Designing a minibinder against dihydrofolate reductase

The starting design was a helical minibinder of 66 residues, set against dihydrofolate reductase from Lachnospiraceae. All structures and outcomes described here were computed, and none was measured.

Target sequence: MILIAAVDSAWAIGKGGRLLVKIPRDQKLFLEETLGKTVIMGRKTFLDLPGQQPLYGRRNIVLSRSPEFAPKGVTVCHSIGEVLREVRELPRDEVFVCGGESIYRDFLPYADSAEITKIDYLYDGDRFFPNLDRDSEWELTRESEEETYFDLPFSFCRYERKSGGMRIE

Starting design: MKFTAEERDELYMLALEFAEYLDEEAKKQGYGFSEMEKFLEANKNRPYYKAYQKLWDAVDKYEVKQ

Modelled complex:
Amino acid sequence: MILIAAVDSAWAIGKGGRLLVKIPRDQKLFLEETLGKTVIMGRKTFLDLPGQQPLYGRRNIVLSRSPEFAPKGVTVCHSIGEVLREVRELPRDEVFVCGGESIYRDFLPYADSAEITKIDYLYDGDRFFPNLDRDSEWELTRESEEETYFDLPFSFCRYERKSGGMRIE
Amino acid sequence: MKFTAEERDELYMLALEFAEYLDEEAKKQGYGFSEMEKFLEANKNRPYYKAYQKLWDAVDKYEVKQ
């Protein structure tokens, strides 16, 4: 299970229910890496997708407590346990967790790695990814060359859990 | 008008590629990220910006064939 997120210098992921910034290069990488695989997201993240439609060529799993939330082409789960059962037979490197804050927090124990886009800027964010640089169970294993979007520096980082994610059995 | 889910995905990828081009143009003109709206406003009547807006409108508004 792979977490995938973009964070600022304070590990902020959003403000007011929206992404801090949408970097086209990062969005393209996300689409390319997840194609043909499984994506897990919260209801708010799904509603922020283009046209509020499931991502083409992916198995879309949306975690929502709302019994009335039933968009076409989506597997809706109502608990973490339902999501974990839904993906337990899938290759772990083909399952991506895409946010938001509560989704990242709840799935962190089960994740093997995290693909983190680090934006070298400090926003006034109100939603966060757990700070992996301060988590002794996680280590930075890869960091790309710095790129820019306008004047915003960013890099692609991979973090790996030293013991691997918890198993669903 | 309806598109297939694959056609929508292709439009989205194209829109993102176009956004990368606009980023390069903004850099050449000396706009930083905090000035992105100024860049877009200054270019709102240019044909390439109008094309970009239409592309994103299509990505956001199309329906998937059943």

The binder's first helix formed most of the interface. Its early turns lay against target P50, Q53, Y56 and R58, and its middle ran along the target helix bearing P24, Q27, K28 and L31. Its far end, with the following loop and second helix, gathered around target Y149 and F150. Binder V59 and V64 added contacts with target P50 and Q53, respectively. Each candidate was made from the best design so far, called the working design, and compared with it.

The first candidate changed E to N at position 20, an edit predicted to reduce affinity. Binder E20, in the first helix, had rested against target K28 and formed a salt bridge with it. Asparagine is shorter and uncharged, so loss of that pairing was a plausible cause, although the new complex was too uncertain to inspect. E20 stayed.

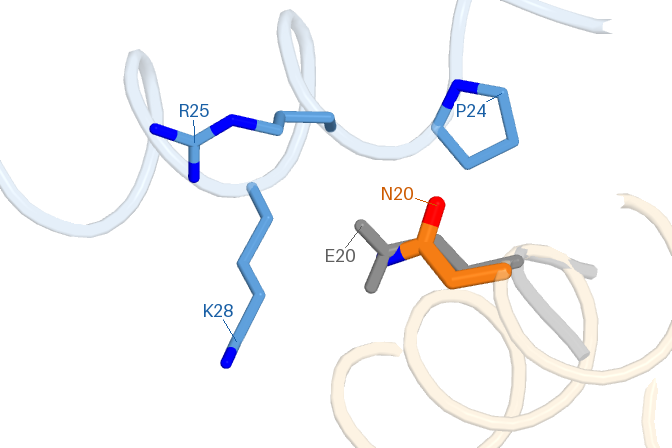
E to N at position 20 near target P24, R25 and K28, with the old side chain gray, the new one orange and target residues blue. Dashes in these pictures mark polar contacts in a single prediction; the text follows the consensus of the predictions, so the two can differ.

A candidate with A to Q at position 26 was built next, and was predicted to be a far weaker binder. The small alanine, late in the first helix, had sat against the ring of target F150. A long polar side chain may have fitted poorly there, but no reliable placement of the binder emerged to check this. The edit was dropped.

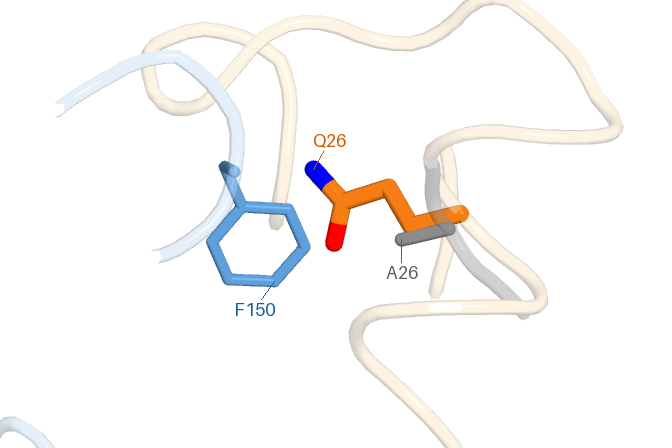
A to Q at position 26, beside target F150.

For E to N at position 6 with A to M at position 26, the calculations suggested poorer binding. Binder E6, early in the first helix, had leaned on target Y56. The new arrangement was again uncertain, and neither edit was kept. Both a polar and a nonpolar replacement for A26 had now fared badly, hinting at limited room beside target F150, though the edit at position 6 could have contributed here.

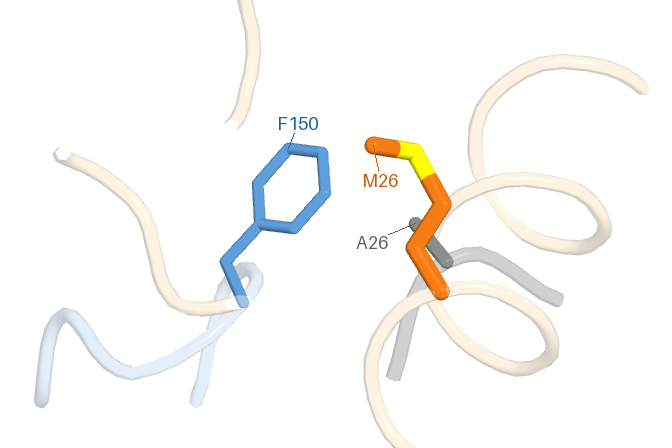
A to M at position 26, beside target F150.

Under F to W at position 33 and Q to E at position 66, predicted affinity held about steady. In the binder's loop, tryptophan kept contact with target Y149, F150 and L152 and reached Y121 and Y123, but gave up V21 and a backbone hydrogen bond to D151. The terminal glutamate lost a faint contact with target K72, and binder Y12 and D23 lost hydrogen bonds. Gains and losses may have cancelled, and the working design stood.

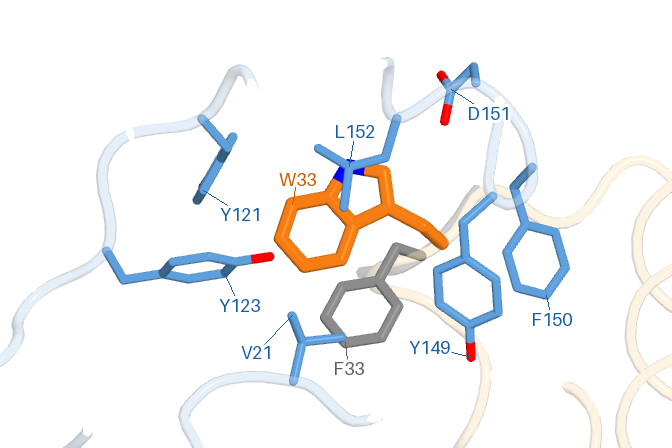
F to W at position 33, among target V21, Y121, Y123 and Y149 through L152.

The edit D to S at position 23 amounted to a predicted improvement. Serine, in the first helix, still touched target Y149 and F150, though it lacked the aspartate's hydrogen bond to the F150 backbone. Binder E20 gained contacts with target P24 and R25, while binder K27 slipped off F150. A small neutral residue probably cost less to bury against aromatic rings than a charged one. S23 entered the working design.

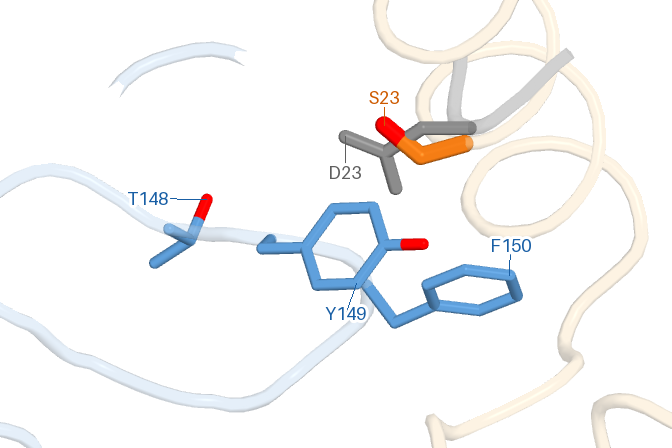
D to S at position 23, near target T148, Y149 and F150.

The candidate with V to A at position 59 showed reduced binding in the model. Binder V59, in the third helix, had made a nonpolar contact with target P50. Removing its methyl groups may have left a gap, though the resulting complex could not be modelled with confidence. Valine was retained.

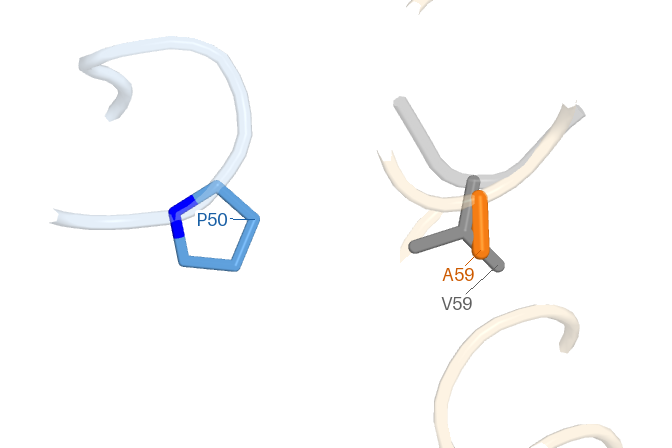
V to A at position 59, near target P50.

Together, A to G at position 19 and F to Y at position 33 were predicted to enhance affinity. Where alanine in the first helix had pressed on target P24, glycine only grazed P24 and Y149. The loop tyrosine left target F150 but kept V21, Y149, L152 and the backbone bond to D151, while adding contact with Y121 and Y123 and a hydrogen bond to Y123. Binder F39 now met F150. Tyrosine's hydroxyl offered an appealing explanation, but the glycine's share was unknown. Both edits were carried forward.

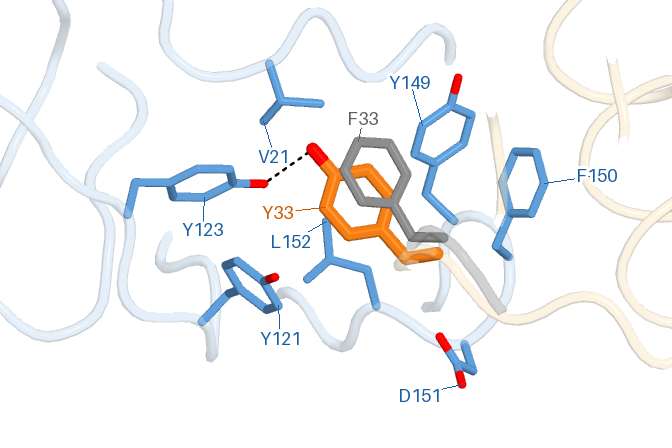
F to Y at position 33, among target V21, Y121, Y123 and Y149 through L152.

Built with R to T at position 8 and G to F at position 19, the next candidate was expected to be a much weaker binder. Binder R8, in the first helix, had hydrogen-bonded to the backbone of target P50 and lain against Q53; the short threonine held neither. Phenylalanine met target P24 and Y149, but binder L16 lost P24, E20 lost R25, and K27 lost its hydrogen bond to T148. The ring may have wedged the helix away, or the missing arginine may have mattered more. Both edits were discarded.

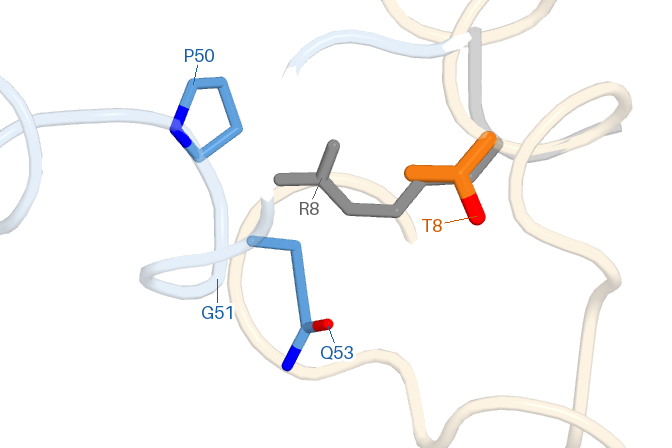
R to T at position 8, near target P50, G51 and Q53.

Modelling V to L at position 64 suggested far poorer binding. The valine, in the binder's tail, had made only modest contact with target Q53. That did not explain so large an effect, and the leucine complex was too poorly defined to help. V64 remained.

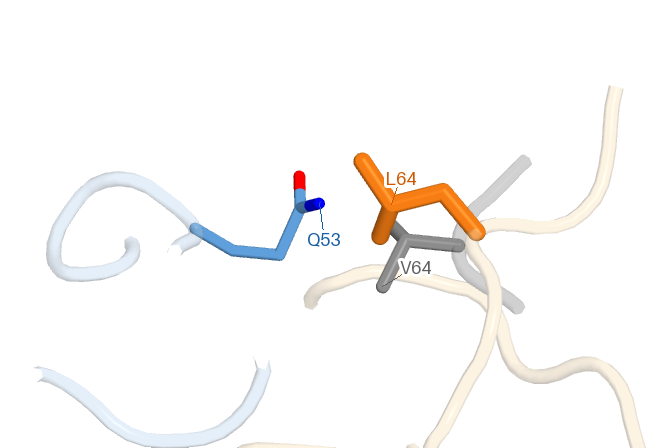
V to L at position 64, near target Q53.

Under R to M at position 8 and M to W at position 36, computed affinity fell sharply. Methionine, which cannot donate a side-chain hydrogen bond, lost the arginine's contacts with target P50 and Q53. In the second helix, M36 had touched target Y149 and F150, whereas tryptophan touched only F150. Binder Y33 gained F150 but lost Y121 and Y123, hydrogen bond included, perhaps through crowding. The damage could have come from either site, and neither edit was adopted.

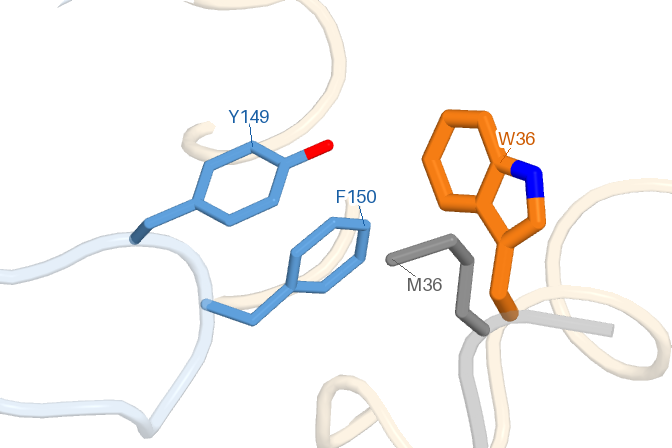
M to W at position 36, near target Y149 and F150.

The pairing of D to H at position 9 with Y to W at position 62 was, by prediction, an improvement. Histidine, in the first helix, stayed against target Y56 but gave up the aspartate's salt bridge with R58. Neither residue at position 62, in the tail, held a steady target contact, and binder M13 regained target E32. A ring may have suited Y56, but the contacts did not clearly account for the gain. Both edits joined the working design.

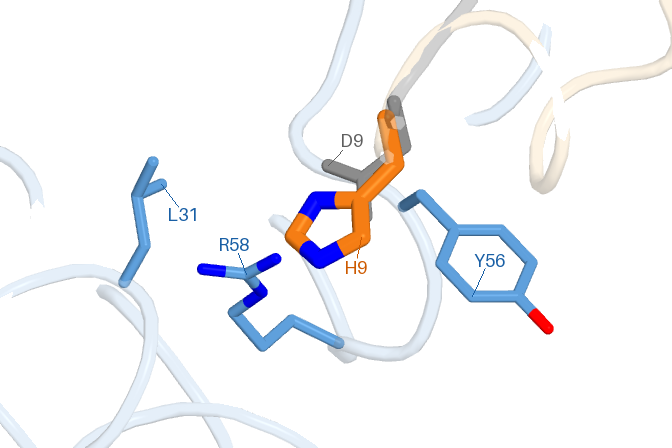
D to H at position 9, near target L31, Y56 and R58.

With E to V at position 6 and M to L at position 13, both in the first helix, the model showed reduced binding. Valine preserved the contact with target Y56. Methionine had spanned target K28, L31 and E32, but leucine reached only L31. Binder H9 gained L31, while Y12 lost L31 and P50 and E17 lost a salt bridge with K28. The shorter, branched leucine may have covered this helix less well, although it was not tested alone. The pair was set aside.

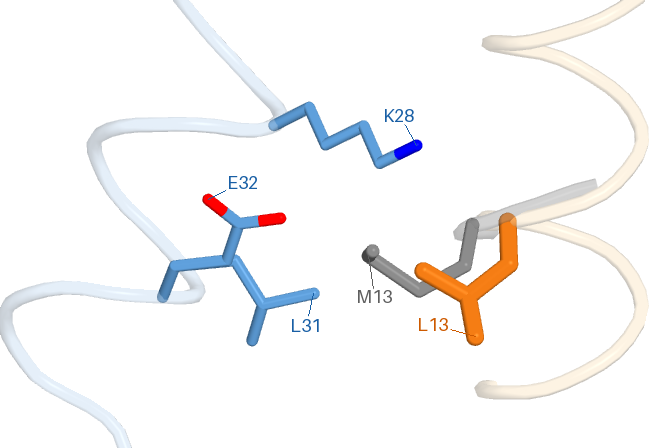
M to L at position 13, near target K28, L31 and E32.

The edits S to E at position 34 and V to P at position 64 were jointly predicted to enhance affinity. The loop serine had made no lasting target contact, whereas the longer glutamate lay against target Y121 and hydrogen-bonded to it. Proline, like valine, merely brushed target Q53, but binder W62 now settled against that residue. Binder E17 lost its salt bridge with target K28. The new hydrogen bond, a stiffer tail, or both may have helped, and both edits were kept.

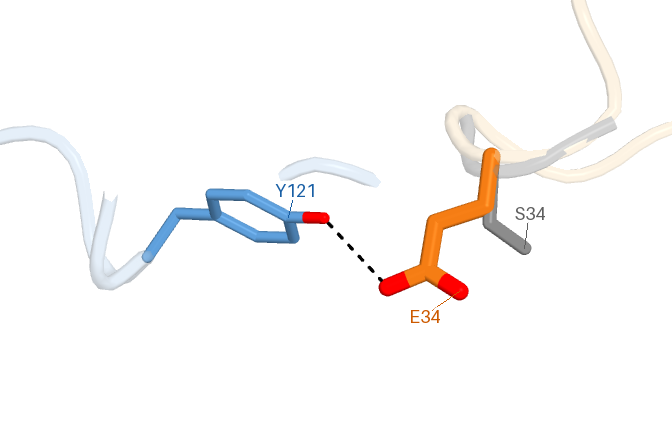
S to E at position 34, beside target Y121.

A candidate built with F to I at position 3 and L to Y at position 40 was predicted to be neither appreciably stronger nor weaker. Position 3, near the binder's start, stayed clear of the target. Tyrosine in the second helix reached target F150, which leucine had not, but that ring was already well covered and perhaps had little more to offer. The working design was unchanged.

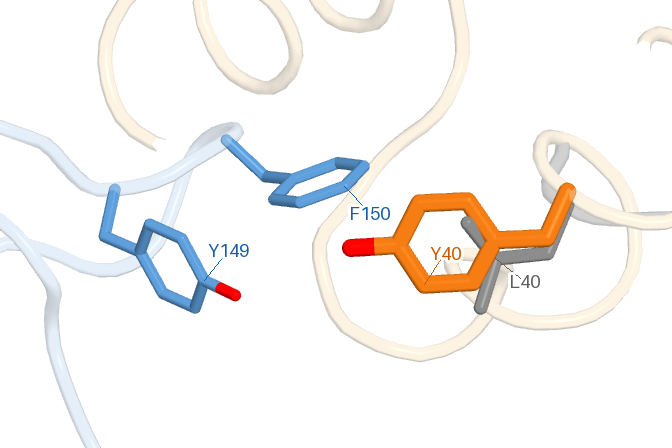
L to Y at position 40, near target Y149 and F150.

For E to S at position 34 with W to Q at position 56, the calculations pointed to much poorer binding. Returning to serine removed the contact and hydrogen bond with target Y121. Binder W56, in the third helix, had rested on target P50, and glutamine did not. Aromatic rings stack well on proline, so either loss could have mattered. E34 and W56 stayed.

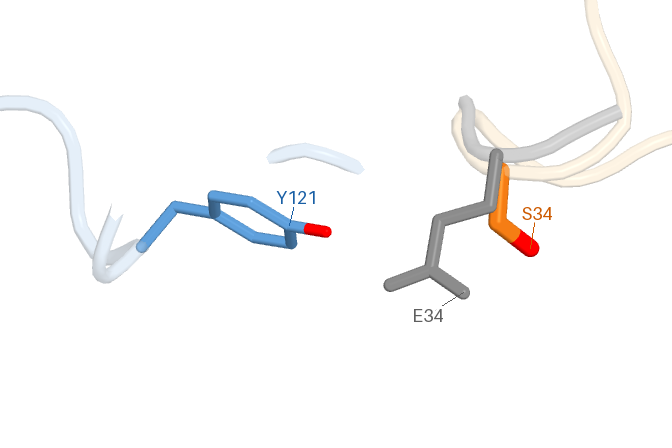
E to S at position 34, beside target Y121.

Under E to L at position 17, predicted affinity went down. Both side chains only skimmed target K28 from the first helix. Elsewhere, binder R8 traded its hydrogen bond to target P50 for simple contact, Y12 left P50 and bonded to Q27, and M13 lost K28. Removing a negative charge near the lysine may have shifted the helix. The edit was rejected.

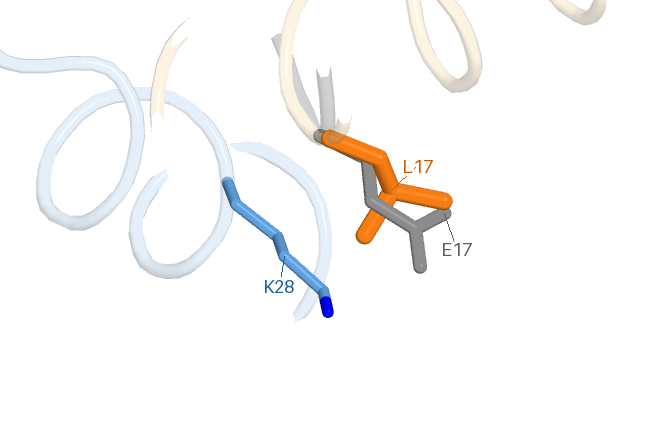
E to L at position 17, near target K28.

The best design overall carried H9, G19, S23, Y33, E34, W62 and P64. It was predicted to bind far better than the starting design, with a confidently modelled interface.

Final design: MKFTAEERHELYMLALEFGEYLSEEAKKQGYGYEEMEKFLEANKNRPYYKAYQKLWDAVDKWEPKQ

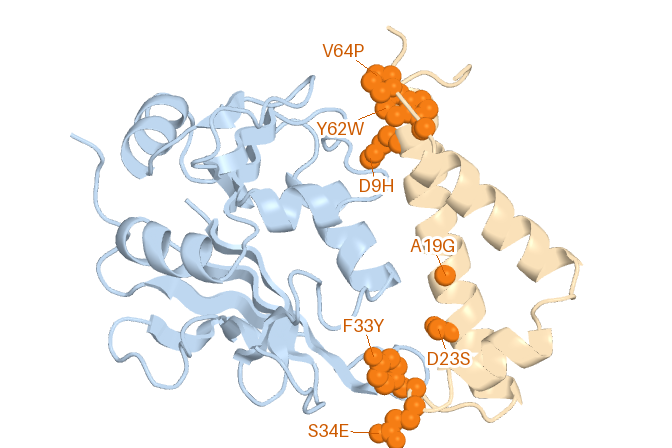
The whole final complex, with the target pale blue, the binder pale orange and side chains that differ from the start as orange spheres.

The predictions favored a binder that held several patches at once. Around target Y149 and F150, they favored small residues at binder positions 23 and 26, with flexible M36 alongside. Near target Y121 and Y123, they favored hydrogen-bonding side chains, binder Y33 and E34. Along the target helix, they favored acidic residues at positions 17 and 20 near K28, with Y12, M13 and L16 supplying nonpolar cover. Around target P50, they favored the hydrogen-bonding R8 and the nonpolar W56 and V59, with H9 against nearby target Y56. Many of these preferences came from paired edits and remained tentative. The clearest things to avoid, each predicted to weaken binding on its own, were removing the charge at position 17 or 20, placing glutamine at 26, trimming V59 to alanine, and putting leucine at 64.